The starting design is a 112-residue nanobody that sits against a largely helical face of a bacterial protein, the NIF system FeS cluster assembly NifU C-terminal domain-containing protein.

Target sequence: MTKSPIQSEVERVLDAMRPVIQEDGGDIELVSVDEAGNVKIRFQGACVSCPSRAMTLQSLIERNLREYVPGFASVTAEEA

Starting nanobody: EVQLVESGGGLVQAGGSLRLSCVASGILIGDGLMAWYRQPPGNERDWVATIVGGYTASADSVKGRFTVSRDNAKNTLYLQMNSLEPEDTATYYCWDFRYDIWGQGTLVTVSS

Every structure and binding outcome here is a prediction from a computed model, not a measurement. Residues are numbered sequentially along each chain, not by an antibody scheme.

The binder's CDR2 loop gathers Thr50, Val52, Tyr55 and Ala57 around the target's Val20. In CDR3, Phe97 lies against the target's Arg12, Val13, Ala16 and Tyr68. Leu33 in CDR1 also meets Ala16, and framework Trp47 rests on the target's Pro19. Salt bridges join the binder's Asp31, Lys63 and Arg98 to the target's Arg63, Glu23 and Glu67, respectively.

The variant Leu33 to Phe brings a large loss in predicted affinity. Leucine sits against the target's Ala16, while the phenylalanine variant cannot be placed reliably. The rigid ring may be too bulky for this spot.

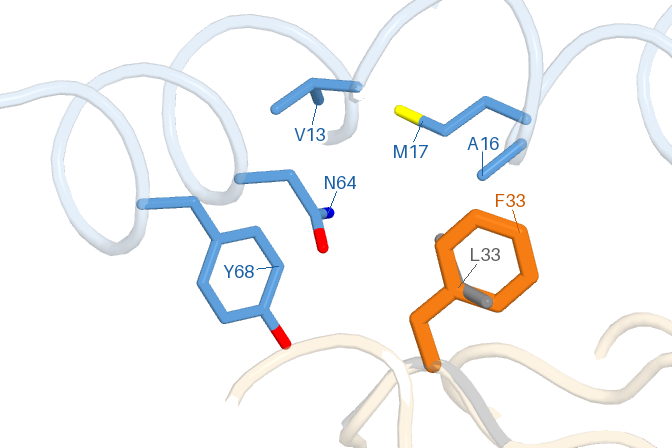
Leu33 to Phe laid onto the earlier pose, with the old side chain gray, the new one orange, and target residues including Ala16 and Tyr68 blue. The close-ups each come from a single predicted structure, whose polar contacts are dashed; the text follows the consensus of the predictions, so the two can differ.

Thr50 to Met likely makes the nanobody a looser binder than the starting design. Threonine touches the target's Val20, but with methionine the model finds no convincing arrangement. A longer side chain may lack room here, even though it is hydrophobic like its partner.

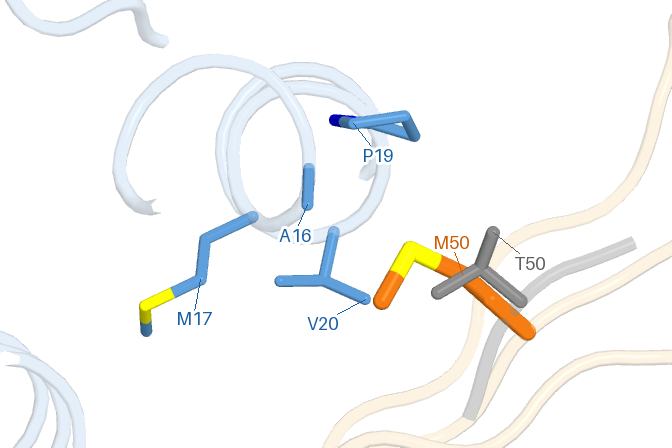
Thr50 to Met, with the target's Ala16, Met17, Pro19 and Val20.

Here's what Asp31 to Lys does: it sharply lowers predicted affinity. Aspartate forms a salt bridge with the target's Arg63, and the lysine variant has no dependable pose. Reversing the charge plausibly turns that attraction into repulsion.

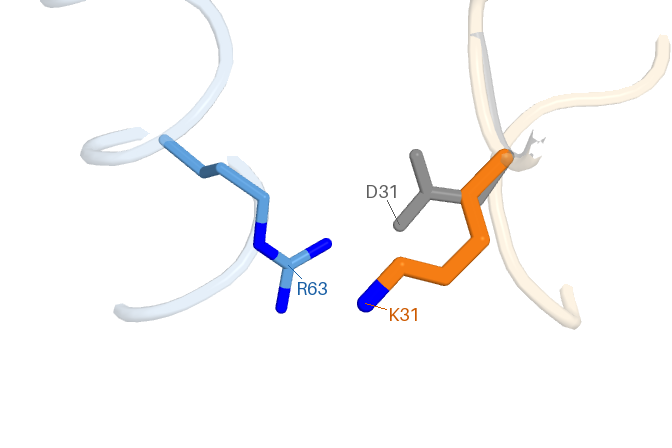
Asp31 to Lys laid onto the earlier pose, beside the target's Arg63.

In the model, the variant with binder Thr56 to Asp seems to bind more strongly than the starting design. Either residue only grazes the target's Val20 and Glu23, so the contacts do not explain the gain. This CDR2 mutation is carried forward.

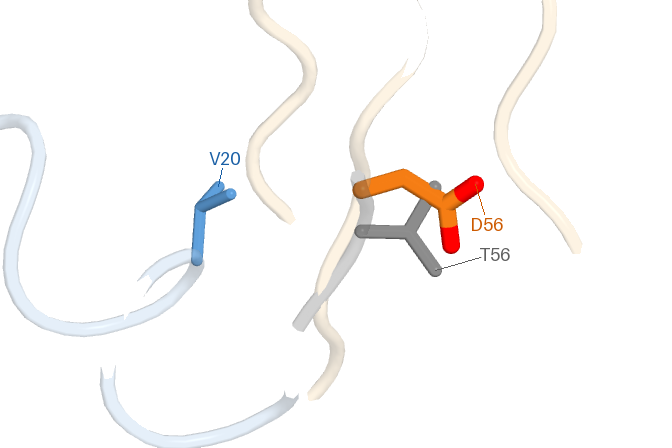
Binder Thr56 to Asp, near the target's Val20.

Following Gly32 to Phe, the binder is expected to bind more weakly than the best design so far. Glycine in this CDR1 position hardly reaches the target's Tyr68, whereas phenylalanine leans on its Glu67. Binder Val52 also gains the target's Met17, and binder Tyr55 its Thr56 and Leu57.

However, binder Leu33 loses the packing and backbone hydrogen bond it had with the target's Tyr68, and binder Phe97 loses a backbone hydrogen bond to the target's Arg12. The new packing seems a poor trade for these, and glycine stays.

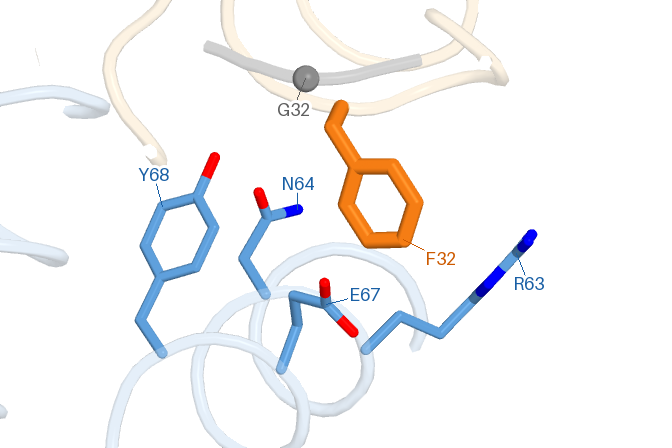
Gly32 to Phe, with the target's Arg63, Asn64, Glu67 and Tyr68.

The variant Phe97 to Met shows a steep drop in predicted affinity. Phenylalanine spans the target's Arg12, Val13, Ala16 and Tyr68, with its backbone bonded to Arg12, while methionine leaves the binder's placement uncertain. A slim, flexible chain may fill this site poorly.

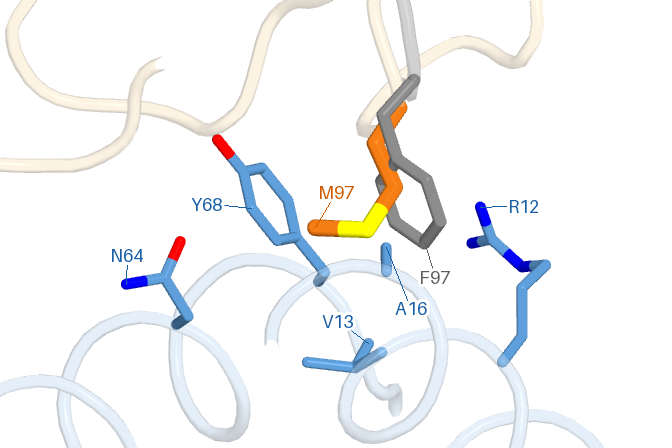
Phe97 to Met, among target residues including Arg12, Val13, Ala16 and Tyr68.

Tyr55 to His is predicted to make a tighter binder than the best design so far. Both rings lie against the target's Val20 and Leu60, so the contacts offer no clear reason, though the smaller ring may fit more comfortably. His55 is kept alongside Asp56.

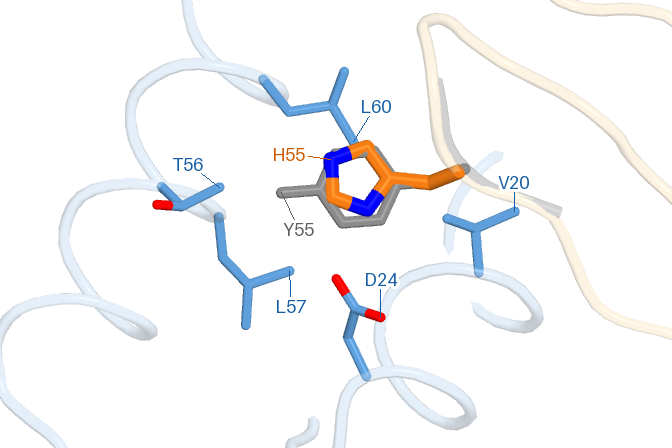
Tyr55 to His, with the target's Val20, Asp24, Thr56, Leu57 and Leu60.

Phe97 to Tyr greatly lowers computed affinity. Tyrosine adds only a hydroxyl to the ring that sits among the target's Arg12, Val13, Ala16 and Tyr68, yet no trustworthy pose emerges. That group may crowd the site or be buried without a hydrogen-bond partner.

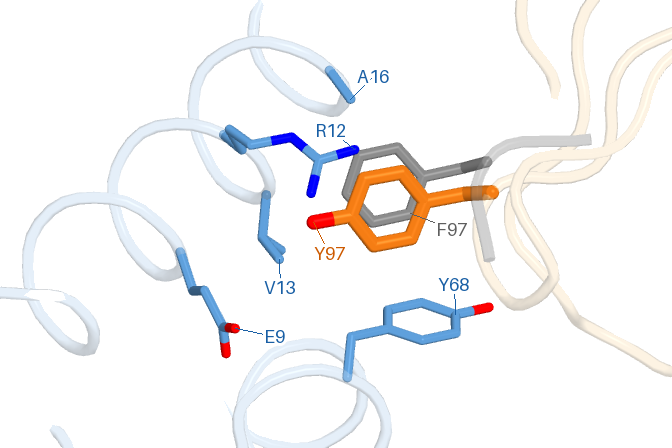
Phe97 to Tyr, with the target's Glu9, Arg12, Val13, Ala16 and Tyr68.

It seems from the model that the Arg98 to Leu variant binds far less strongly than the best design so far. Arginine lies along the target's Glu67 and Tyr68 and pairs with the glutamate's charge. With leucine the binding arrangement is unresolved, probably because a shorter, neutral side chain cannot replace that salt bridge.

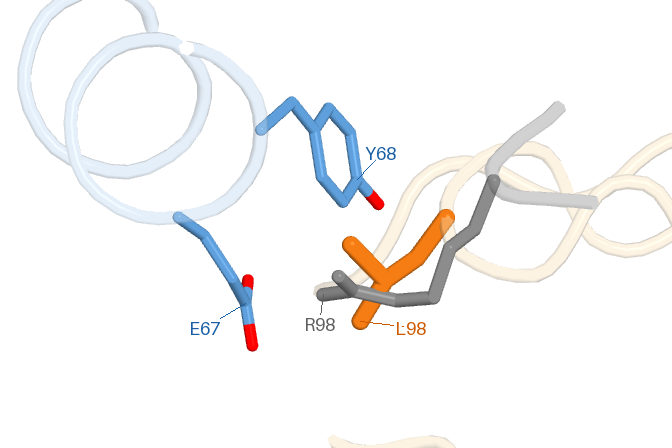
Arg98 to Leu, beside the target's Glu67 and Tyr68.

Following Thr50 to Tyr, predicted binding is much weaker. Threonine rests on the target's Val20, and the tyrosine variant cannot be positioned with confidence. Together with the methionine result, this suggests a tight space where extra bulk is costly.

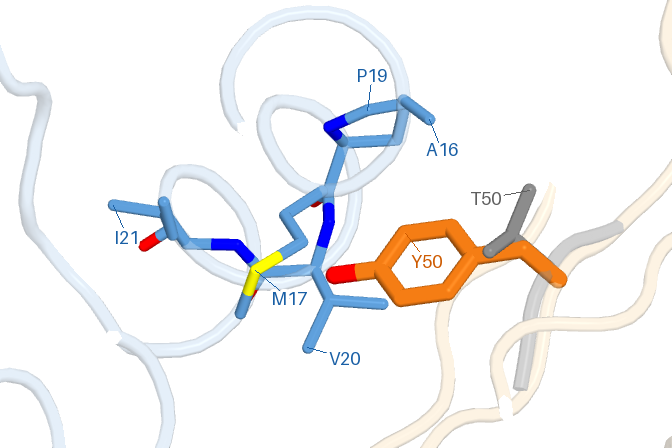
Thr50 to Tyr laid onto the earlier pose, with target residues including Ala16, Pro19 and Val20.

The variant Gly53 to Val gives a loss in predicted affinity. Glycine in this CDR2 position just brushes the target's Leu60, and valine adds only a faint touch on its Arg63. Meanwhile, binder Val52, Ala57 and Arg98 lose their packing against the target's Val20, Pro19 and Glu67, respectively. Valine branches close to the backbone, which may strain the loop and shift the binder.

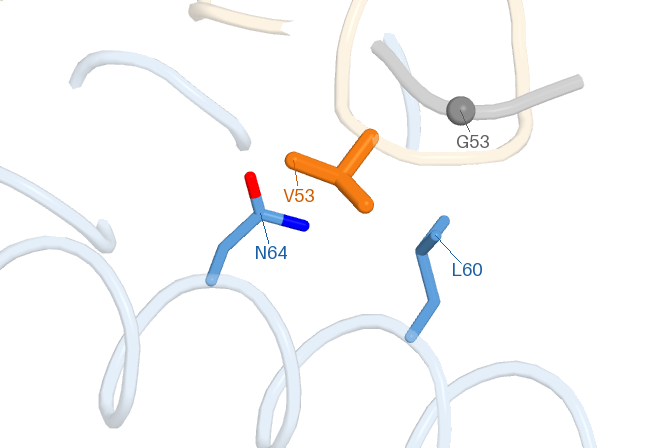
Gly53 to Val, near the target's Leu60 and Asn64.

Gly53 to Asn likely makes a tighter binder than the best design so far, according to the model. Where glycine scarcely reaches the target, asparagine settles against its Leu60 and Arg63 and hydrogen bonds to its Asn64. The salt bridge from binder Asp31 to target Arg63, missing from the model with glycine at this stage, also returns. An amide seems to suit this partly polar patch, and Asn53 joins His55 and Asp56.

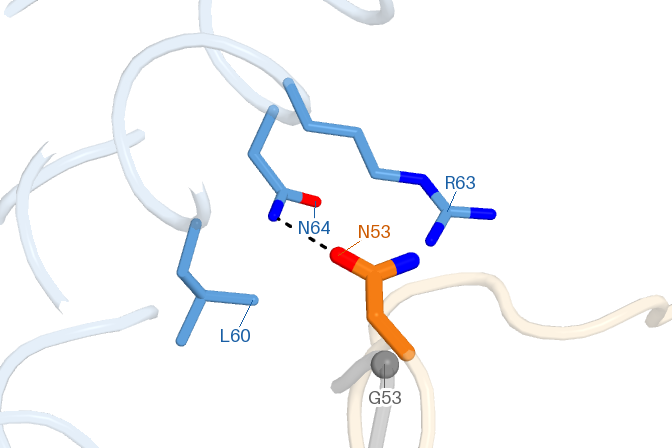
Gly53 to Asn, with the target's Leu60, Arg63 and Asn64.

Here's what reverting binder Asp56 to Thr does: it leaves predicted affinity about the same. Both residues again only skim the target's Val20 and Glu23. Aspartate's earlier advantage may depend on the surrounding loop, which has since changed. Asp56 stays.

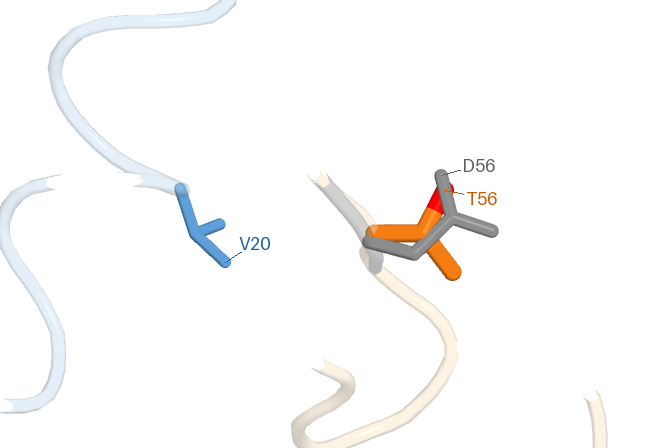
Binder Asp56 to Thr, near the target's Val20.

The Ser58 to Tyr variant appears in the model to bind about as strongly as the best design so far. Either side chain makes only glancing contact with the target's Glu23, and binder Thr50 loses its packing against the target's Val20 at no evident cost. The ring seems to find nothing new to hold, and serine stays.

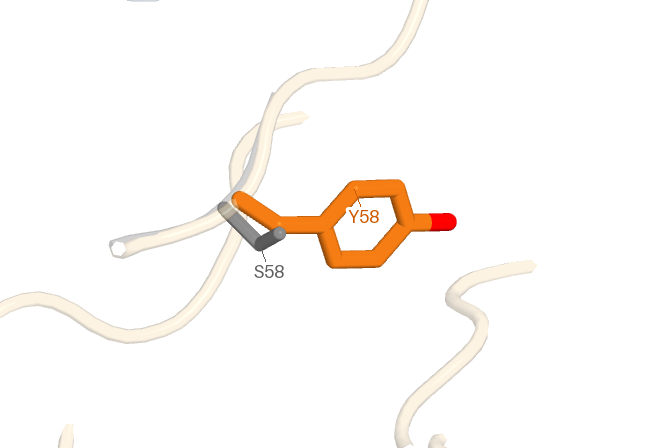
Ser58 to Tyr, with no target residue close enough to draw.

Following Leu28 to Ile, the binder is expected to bind about as strongly as before. Neither residue keeps a consistent contact with the target, which probably explains the indifference. This CDR1 mutation is not carried forward.

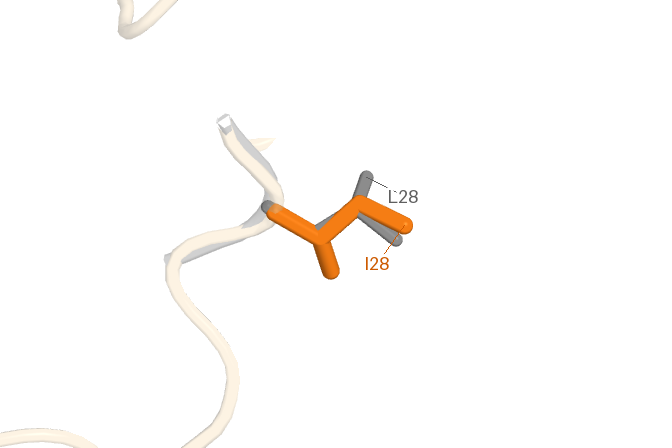
Leu28 to Ile, with no target residue near enough to show.

The variant Leu33 to Ile comes out roughly level in predicted affinity. Isoleucine preserves the packing against the target's Ala16 and Tyr68 and the backbone hydrogen bond to Tyr68. Binder Val52 gains the target's Met17, while binder Thr50 loses its contact with target Val20. An aliphatic side chain of the same size apparently fits where phenylalanine does not. Leucine is retained.

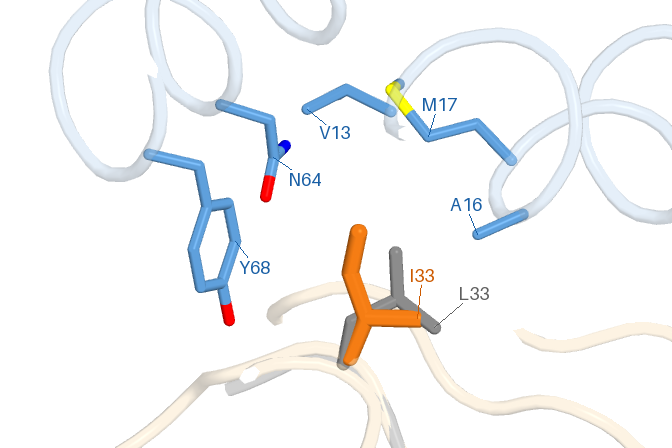
Leu33 to Ile, with target residues including Ala16, Met17 and Tyr68.

Phe97 to Leu is predicted to make the binder neither appreciably tighter nor looser. Leucine keeps the packing against the target's Arg12, Val13, Ala16 and Tyr68, along with the backbone hydrogen bond to Arg12. Binder Leu33 also picks up the target's Met17, and binder Trp95 its Ala16. Set beside methionine and tyrosine, this suggests that the site needs a well-shaped nonpolar group, which need not be aromatic. Phenylalanine stays.

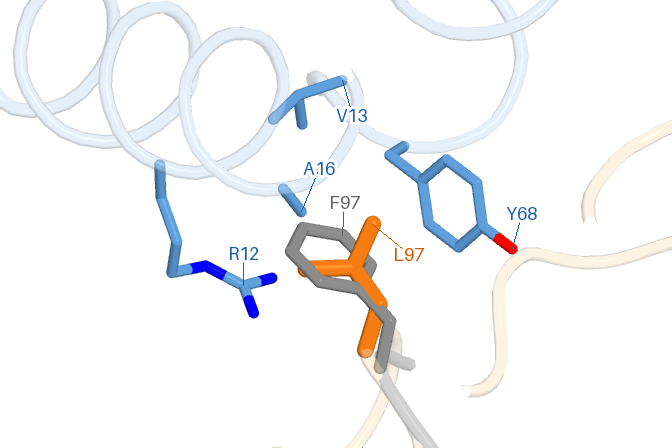
Phe97 to Leu, with the target's Arg12, Val13, Ala16 and Tyr68.

The best design overall combines the CDR2 mutations Gly53 to Asn, Tyr55 to His and Thr56 to Asp, and its predicted binding is far better than that of the starting design.

Final nanobody: EVQLVESGGGLVQAGGSLRLSCVASGILIGDGLMAWYRQPPGNERDWVATIVNGHDASADSVKGRFTVSRDNAKNTLYLQMNSLEPEDTATYYCWDFRYDIWGQGTLVTVSS

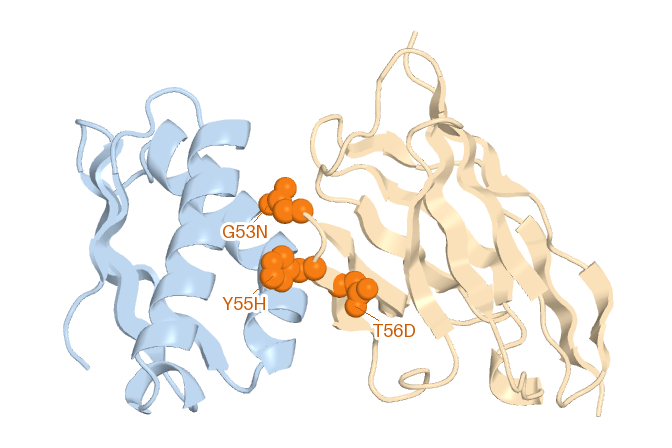
The final complex, with the target pale blue, the binder pale orange, and the side chains that differ from the start as orange spheres.

For this target, the predictions favor closely fitted nonpolar side chains supported by matching charges. On the binder, that means Phe or Leu at 97 and Leu or Ile at 33, covering the target's Ala16 and Tyr68. Asp31 and Arg98 are favored opposite the target's Arg63 and Glu67. Binder Trp47, Val52, Ala57 and Lys63 also hold the stretch from the target's Pro19 to Glu23, though no variant tests them.

In CDR2, the models prefer a compact Thr at 50, His at 55 against the target's Val20 and Leu60, and Asn at 53 to hydrogen bond with its Asn64. With those in place, Asp and Thr serve about equally at 56, and the swaps tried at 28 and 58 matter little. The predictions argue against Phe at 32 or 33, bulky residues at 50, Val at 53, Met or Tyr at 97, and reversing the charge at 31 or removing it at 98.